# Fitting a minibinder to a RelE/ParE family toxin

How can two helices cover a surface where greasy side chains, exposed backbone and charged groups lie side by side? Covering nonpolar surface is generally favorable, but a polar group that loses its water needs a new partner. This is the problem posed by our target, a bacterial RelE/ParE family toxin from a type II toxin-antitoxin system.

Target sequence: MPVIPMTVLFFKTDSGSEPVKEWLKEFQPIDKKALGEDIRTVQIGWPLGMPLVRKMDTNLWEIRINISSGIARIFFTVDDNTMLLLHGFVKKSQSTPKPNLALAKQRLKQSRRS

Starting minibinder, 67 residues: MKELILTEKQRKLIREQIKNIAYIKKAFKKHGKEWIKEGTLTEEEFNKYFKENMKGLYDKILEIIKQ

Structure prediction before any mutation:
């Protein structure tokens, strides 16, 4: 396993937008700090598991981050020491809604086509 | 204590990994407290997860020494 911290990248749509990056910009400073700290924890310590990271499917993981308005969930994949952030959302419950999981799987598939 | 013969590159990587372990321990303990309080995780489950994660982090130091 690599000792070097992973490179963090954001999923980019065909039009060039980066939805996770833009989503992160919308948070208040205290929540941005919480999100950044847990992303960095995974970046420097990978592989990590429960309770911080849950495996959702082959090559698909989720970070769970307590913030002021609920639990932020960030889907990501890892390939060649790169942590690619696919989709993020906030929910107050522990479950991951099917539409959010489906979107993350779609973006994972799109990222692997290149 | 027997002195290990390490390169400067190995010494740097080990120092960085020790710093990383401290940072990650703090993050896991914070999350553990919050989730045990919420009832979504038992203390026994957290201790098991913590041990598993810490083993992986310390094993990276052993891999650096073997390089």
């Amino acid at each position: 396993m690599p000792v070097i911290p992973m490179t963090v990248l954001f999923f980019k749509t065909d039009s060039g937008s980066e939805p996770v990056k833009e989503w992160l910009k919308e948070f208040q400073p205290i929540d941005k700090k919480a999100l950044g700290e847990d992303i960095r924890t995974v970046q420097i310590g990978w592989p990590l598991g429960m309770p911080l990271v849950r495996k959702m499917d082959t090559n698909l993981w989720e970070i769970r981050i307590n913030i002021s308005s609920g639990i932020a969930r960030i889907f990501f994949t890892v390939d060649d020491n790169t942590m690619l952030l696919l989709h993020g959302f906030v929910k107050k419950s522990q479950s991951t809604p099917k539409p959010n999981l489906a979107l993350a799987k779609q973006r994972l598939k799109q990222s692997r086509r290149s | 204590m027997k002195e290990l013969i390490l390169t400067e590159k190995q010494r740097k990587l080990i120092r960085e990994q020790i710093k990383n372990i401290a940072y990650i321990k703090k993050a896991f303990k914070k999350h553990g407290k919050e989730w045990i309080k919420e009832g979504t995780l038992t203390e026994e489950e957290f201790n098991k997860y913590f041990k598993e994660n810490m083993k992986g982090l310390y094993d990276k130091i052993l891999e650096i020494i073997k390089q």

Each variant changes the template, meaning the best design so far. All structures and outcomes here are computed from models of the interface rather than measured.

## L41I

With isoleucine replacing L41 in the binder's loop, predicted affinity is about the same. Both isomers rest against target P51, which apparently accepts either shape. The starting design remains the template.

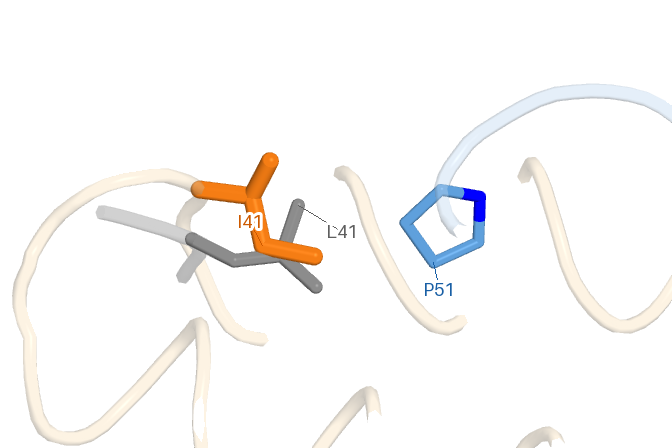
L41I beside target P51, with the old side chain in gray, the new one in orange and the target in blue. Each close-up shows one of several predicted models, with close polar atoms joined by dashes; some don't hold up in repeat predictions, and the text doesn't count them.

## N53Y

The N53Y variant, changed in the binder's second helix, is predicted to bind far more weakly. Asparagine lies against target L48 and hydrogen bonds to the backbone of G49 and M50. Tyrosine keeps the L48 contact but bonds to the backbone of target G45 instead, and the binder shifts. The small amide probably fits this target loop in a way that a bulky ring cannot. N53 stays.

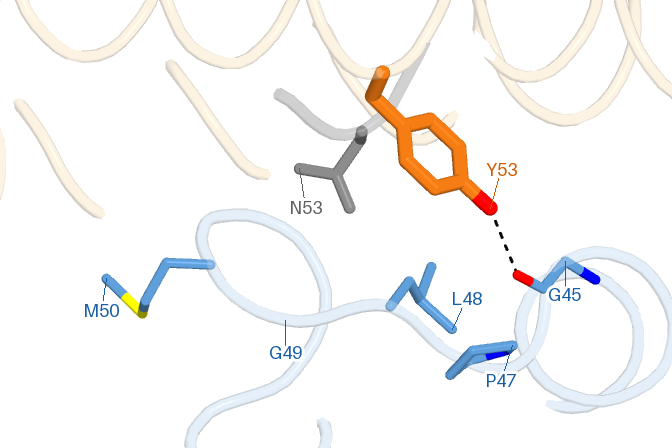
N53Y with target G45, P47, L48, G49 and M50.

## Y23F

Removing a hydroxyl from the first helix through Y23F has little effect on predicted affinity. Tyrosine hydrogen bonds to the backbone of target E37 and contacts R40, T41 and I44. Phenylalanine gives up the bond and the R40 contact but rests on E37, T41 and I44, suggesting that the ring matters more than its hydroxyl. The template keeps tyrosine.

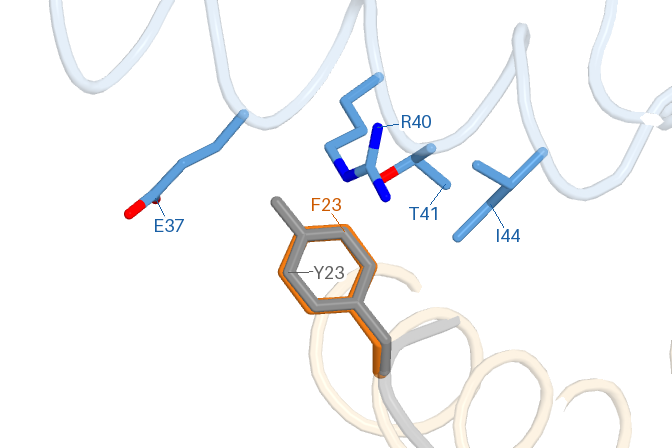
Y23F with target E37, R40, T41 and I44.

## E34D

E34D, in the first helix, is expected to leave affinity much as it was. The shorter acid turns a packing contact with target N66 into a hydrogen bond, and binder W35 gains contact with target I71. A new bond may bring little when it merely replaces bonds to water. The change is not adopted.

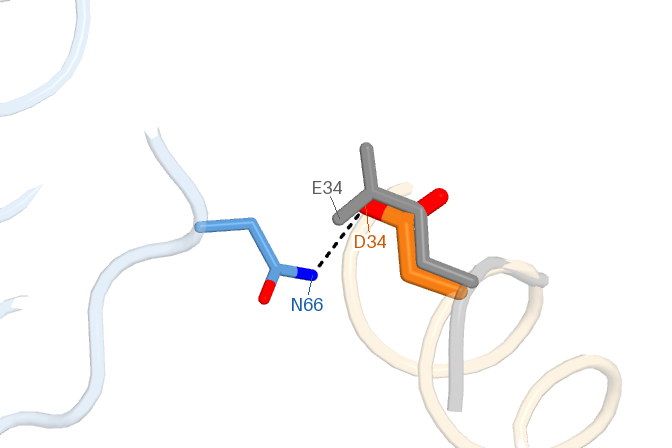
E34D beside target N66.

## F28A

Predicted affinity rises when F28 in the first helix becomes alanine. Phenylalanine touches target L48, P51 and L52, whereas alanine reaches only L52. However, binder H31 now meets target P51, and binder W35 hydrogen bonds to that proline's backbone. Binder A27, L41 and Y49 lose some packing.

A plausible reading is that the ring keeps its neighbors from settling against the target loop, so even a residue with extensive contacts can be too large. F28A enters the template.

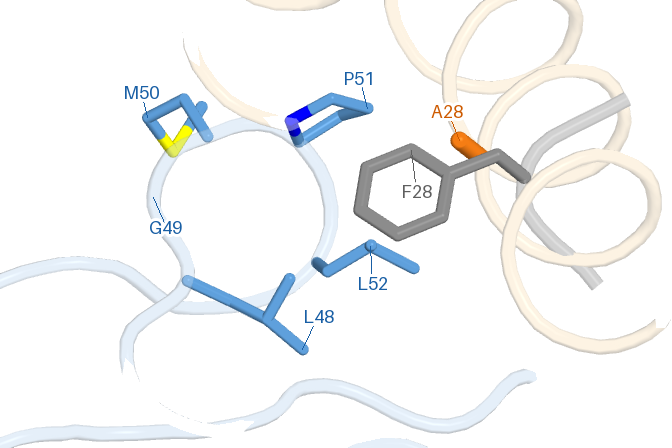
F28A with the target loop from L48 to L52.

## T40E

The loop variant T40E is predicted to bind about as tightly as the new template. Threonine has no consistent partner there, while glutamate forms salt bridges with target R54 and R64 and touches Q94. The cost of desolvating and ordering these flexible, charged groups may cancel their attraction. T40 is retained.

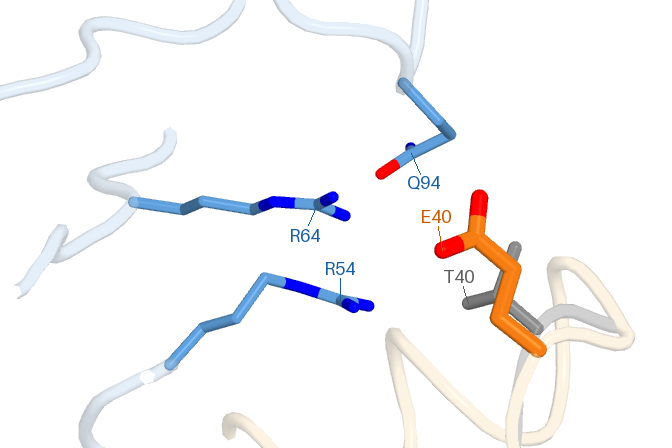
T40E with target R54, R64 and Q94.

## H31W

Enlarging H31 to tryptophan in the first helix leaves predicted affinity roughly level. Histidine hydrogen bonds to target D38 and contacts P51. Tryptophan loses D38 and spreads over P51, R64, I65, N66 and I71. The binder moves, gaining polar contacts through its E16, Q17 and N20 while its Y23 and I24 leave target I44. Gains and losses seem to balance, and H31 stays.

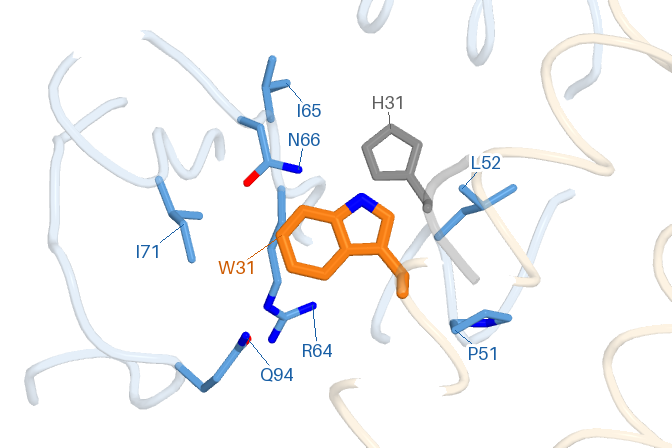
H31W with target P51, R64, I65, N66 and I71.

## L41V

Shortening the binder's L41 to valine is expected to reduce affinity sharply. In this template leucine only grazes target P51, and valine only grazes M50 and P51, so direct contacts explain little.

Elsewhere, binder H31 loses target P51, and binder W35 loses both its backbone hydrogen bond and its contact with target R64. Position 41 may therefore support its neighbors with a bulk that valine lacks. That would fit the tolerance of isoleucine, although it was tried before F28A. Leucine is kept.

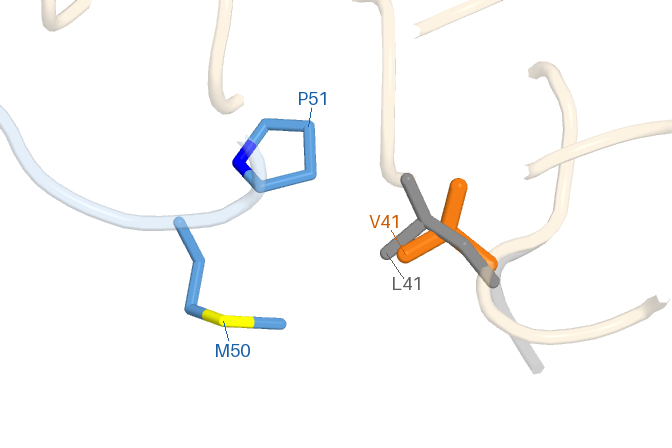
L41V near target M50 and P51.

## N20M

Predicted affinity falls steeply with N20M in the first helix. Both side chains lie against target I44, and the contacts do not account for the loss. A nonpolar neighbor is evidently no guarantee that a greasier residue will help. N20 remains.

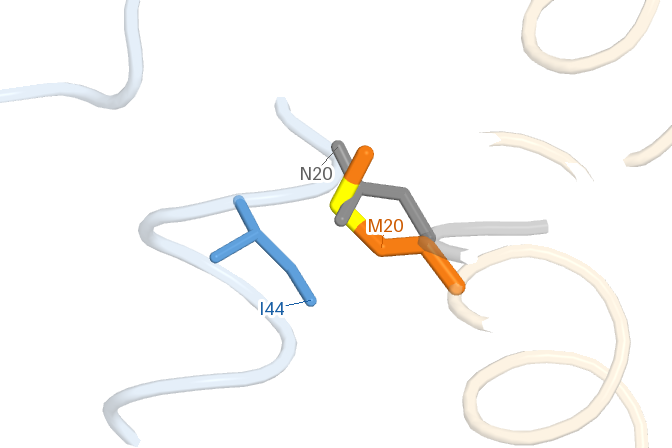
N20M beside target I44.

## A27Q

A27Q, also in the first helix, makes no appreciable difference to predicted affinity. Alanine scarcely reaches target T41 and L52, while glutamine rests on T41 and hydrogen bonds to D38. In exchange, binder H31 loses its packing against target D38, and binder W35 loses its backbone bond. The trade appears even, and the template is unchanged.

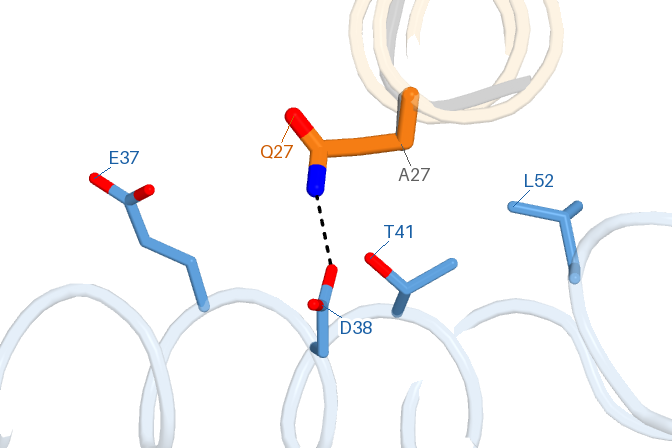
A27Q with target E37, D38, T41 and L52.

## W35K

With lysine in place of W35 in the first helix, the design is predicted to bind much more weakly. Tryptophan contacts target P51 and R64 and hydrogen bonds to the P51 backbone. Lysine retains only the packing against P51, and binder A28, H31 and F46 also lose contacts with that loop. A flexible chain probably cannot replace the flat indole, and its positive charge may be unwelcome near R64. W35 stays.

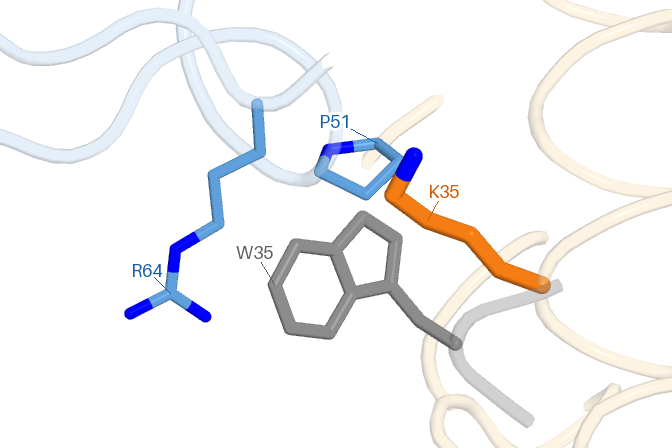
W35K with target P51 and R64.

## E63W

E63W, near the end of the second helix, is expected to enhance affinity. Glutamate makes no lasting contact, but tryptophan reaches target M1 and V3. Binder K60 also gains contact with M1, while binder H31 loses its packing against target D38. The benefit likely comes from covering nonpolar side chains at the target's N-terminus. The template now carries F28A and E63W.

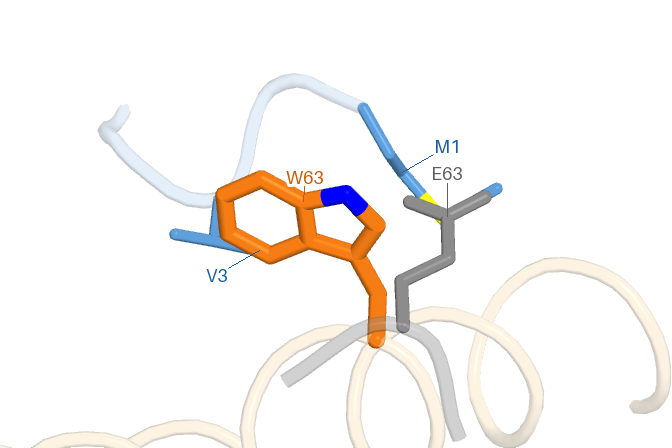
E63W with target M1 and V3.

## A27I

Predicted affinity falls when binder A27 becomes isoleucine. The larger residue makes fuller contact with target T41, but binder W35 loses target M50 and its bond to the P51 backbone. Binder E38 also loses a salt bridge to target R64. Since glutamine is tolerated in the preceding template, the trouble may be branching close to the backbone more than size. Alanine is retained.

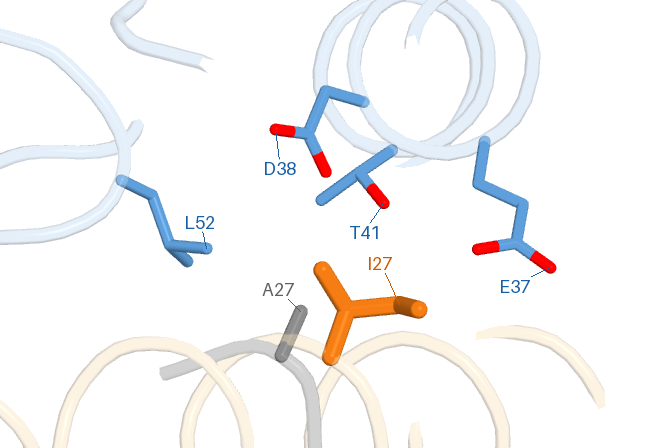
A27I with target E37, D38, T41 and L52.

## Y49H

The Y49H variant, changed in the second helix, roughly matches the template in predicted affinity. Either ring lies against target M50, and binder H31 regains its packing against target D38. A smaller, more polar ring seems sufficient here, but the change is not carried forward.

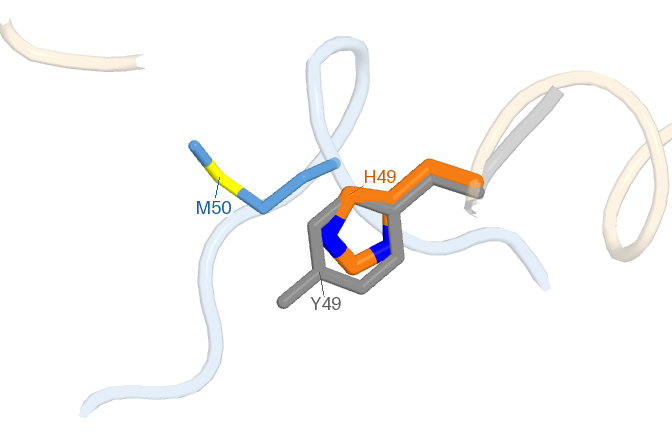
Y49H beside target M50.

## Y23F with F28A and E63W

In the current template, Y23F again leaves predicted affinity essentially unchanged. Phenylalanine loses the backbone bond to target E37 and, this time, the contact with I44, but it packs against E37 and T41. The hydroxyl thus appears dispensable in both settings. Y23 stays.

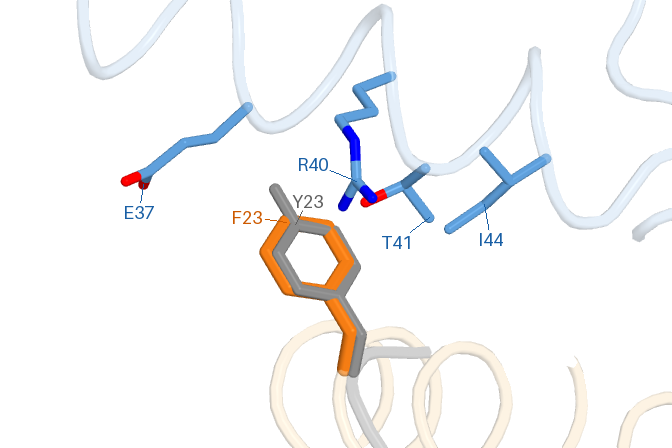
Y23F with target E37, R40, T41 and I44.

## E38Q

Neutralizing E38 in the first helix to glutamine gives a variant predicted to bind more weakly. A hydrogen bond to target Q94 replaces the salt bridge with R64, and binder W35 loses its bond to the target P51 backbone. The charge pair may help hold the arginine and tryptophan in place, which a neutral amide would do less well. E38 is kept.

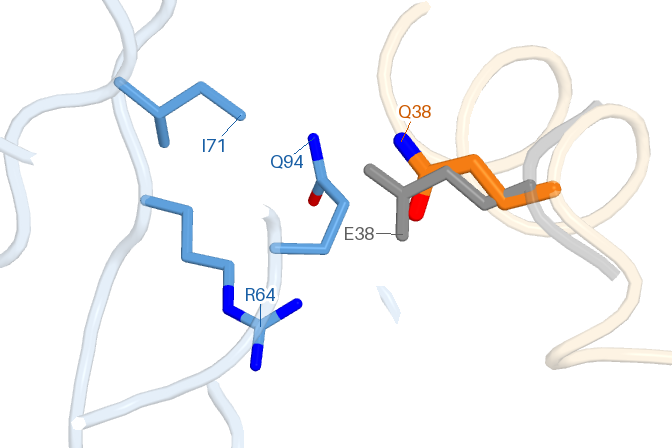
E38Q with target R64, I71 and Q94.

## F28A and E63W together

The best design carries F28A and E63W, and it is predicted to bind far more tightly than the starting design, with a confidently modelled interface.

Final sequence: MKELILTEKQRKLIREQIKNIAYIKKAAKKHGKEWIKEGTLTEEEFNKYFKENMKGLYDKILWIIKQ

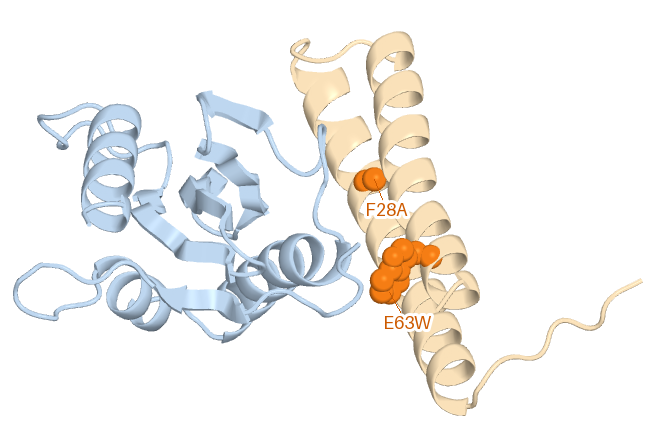
The final complex, with the target in pale blue, the binder in pale orange and the F28A and E63W side chains as orange spheres.

## What this target wants from a binder

The predictions favor a close fit to the target loop from L48 to L52. On the binder, this calls for an indole at 35 and a small amide at 53, both bonding to target backbone, and a small residue at 28. Leucine at 41 seems to provide support, and an acid at 38 pairs with target R64.

Along the target helix bearing T41 and I44, the models favor asparagine over methionine at binder position 20 and accept either tyrosine or phenylalanine at 23. A large aromatic residue at 63 extends the interface over target M1 and V3.

The changes to avoid, by these predictions, are tyrosine at 53, lysine at 35, valine at 41, methionine at 20, isoleucine at 27 and loss of the charge at 38. Extra polar contacts from 27, 34 or 40 bring no clear predicted gain, so judge each new contact together with what it costs and what it displaces.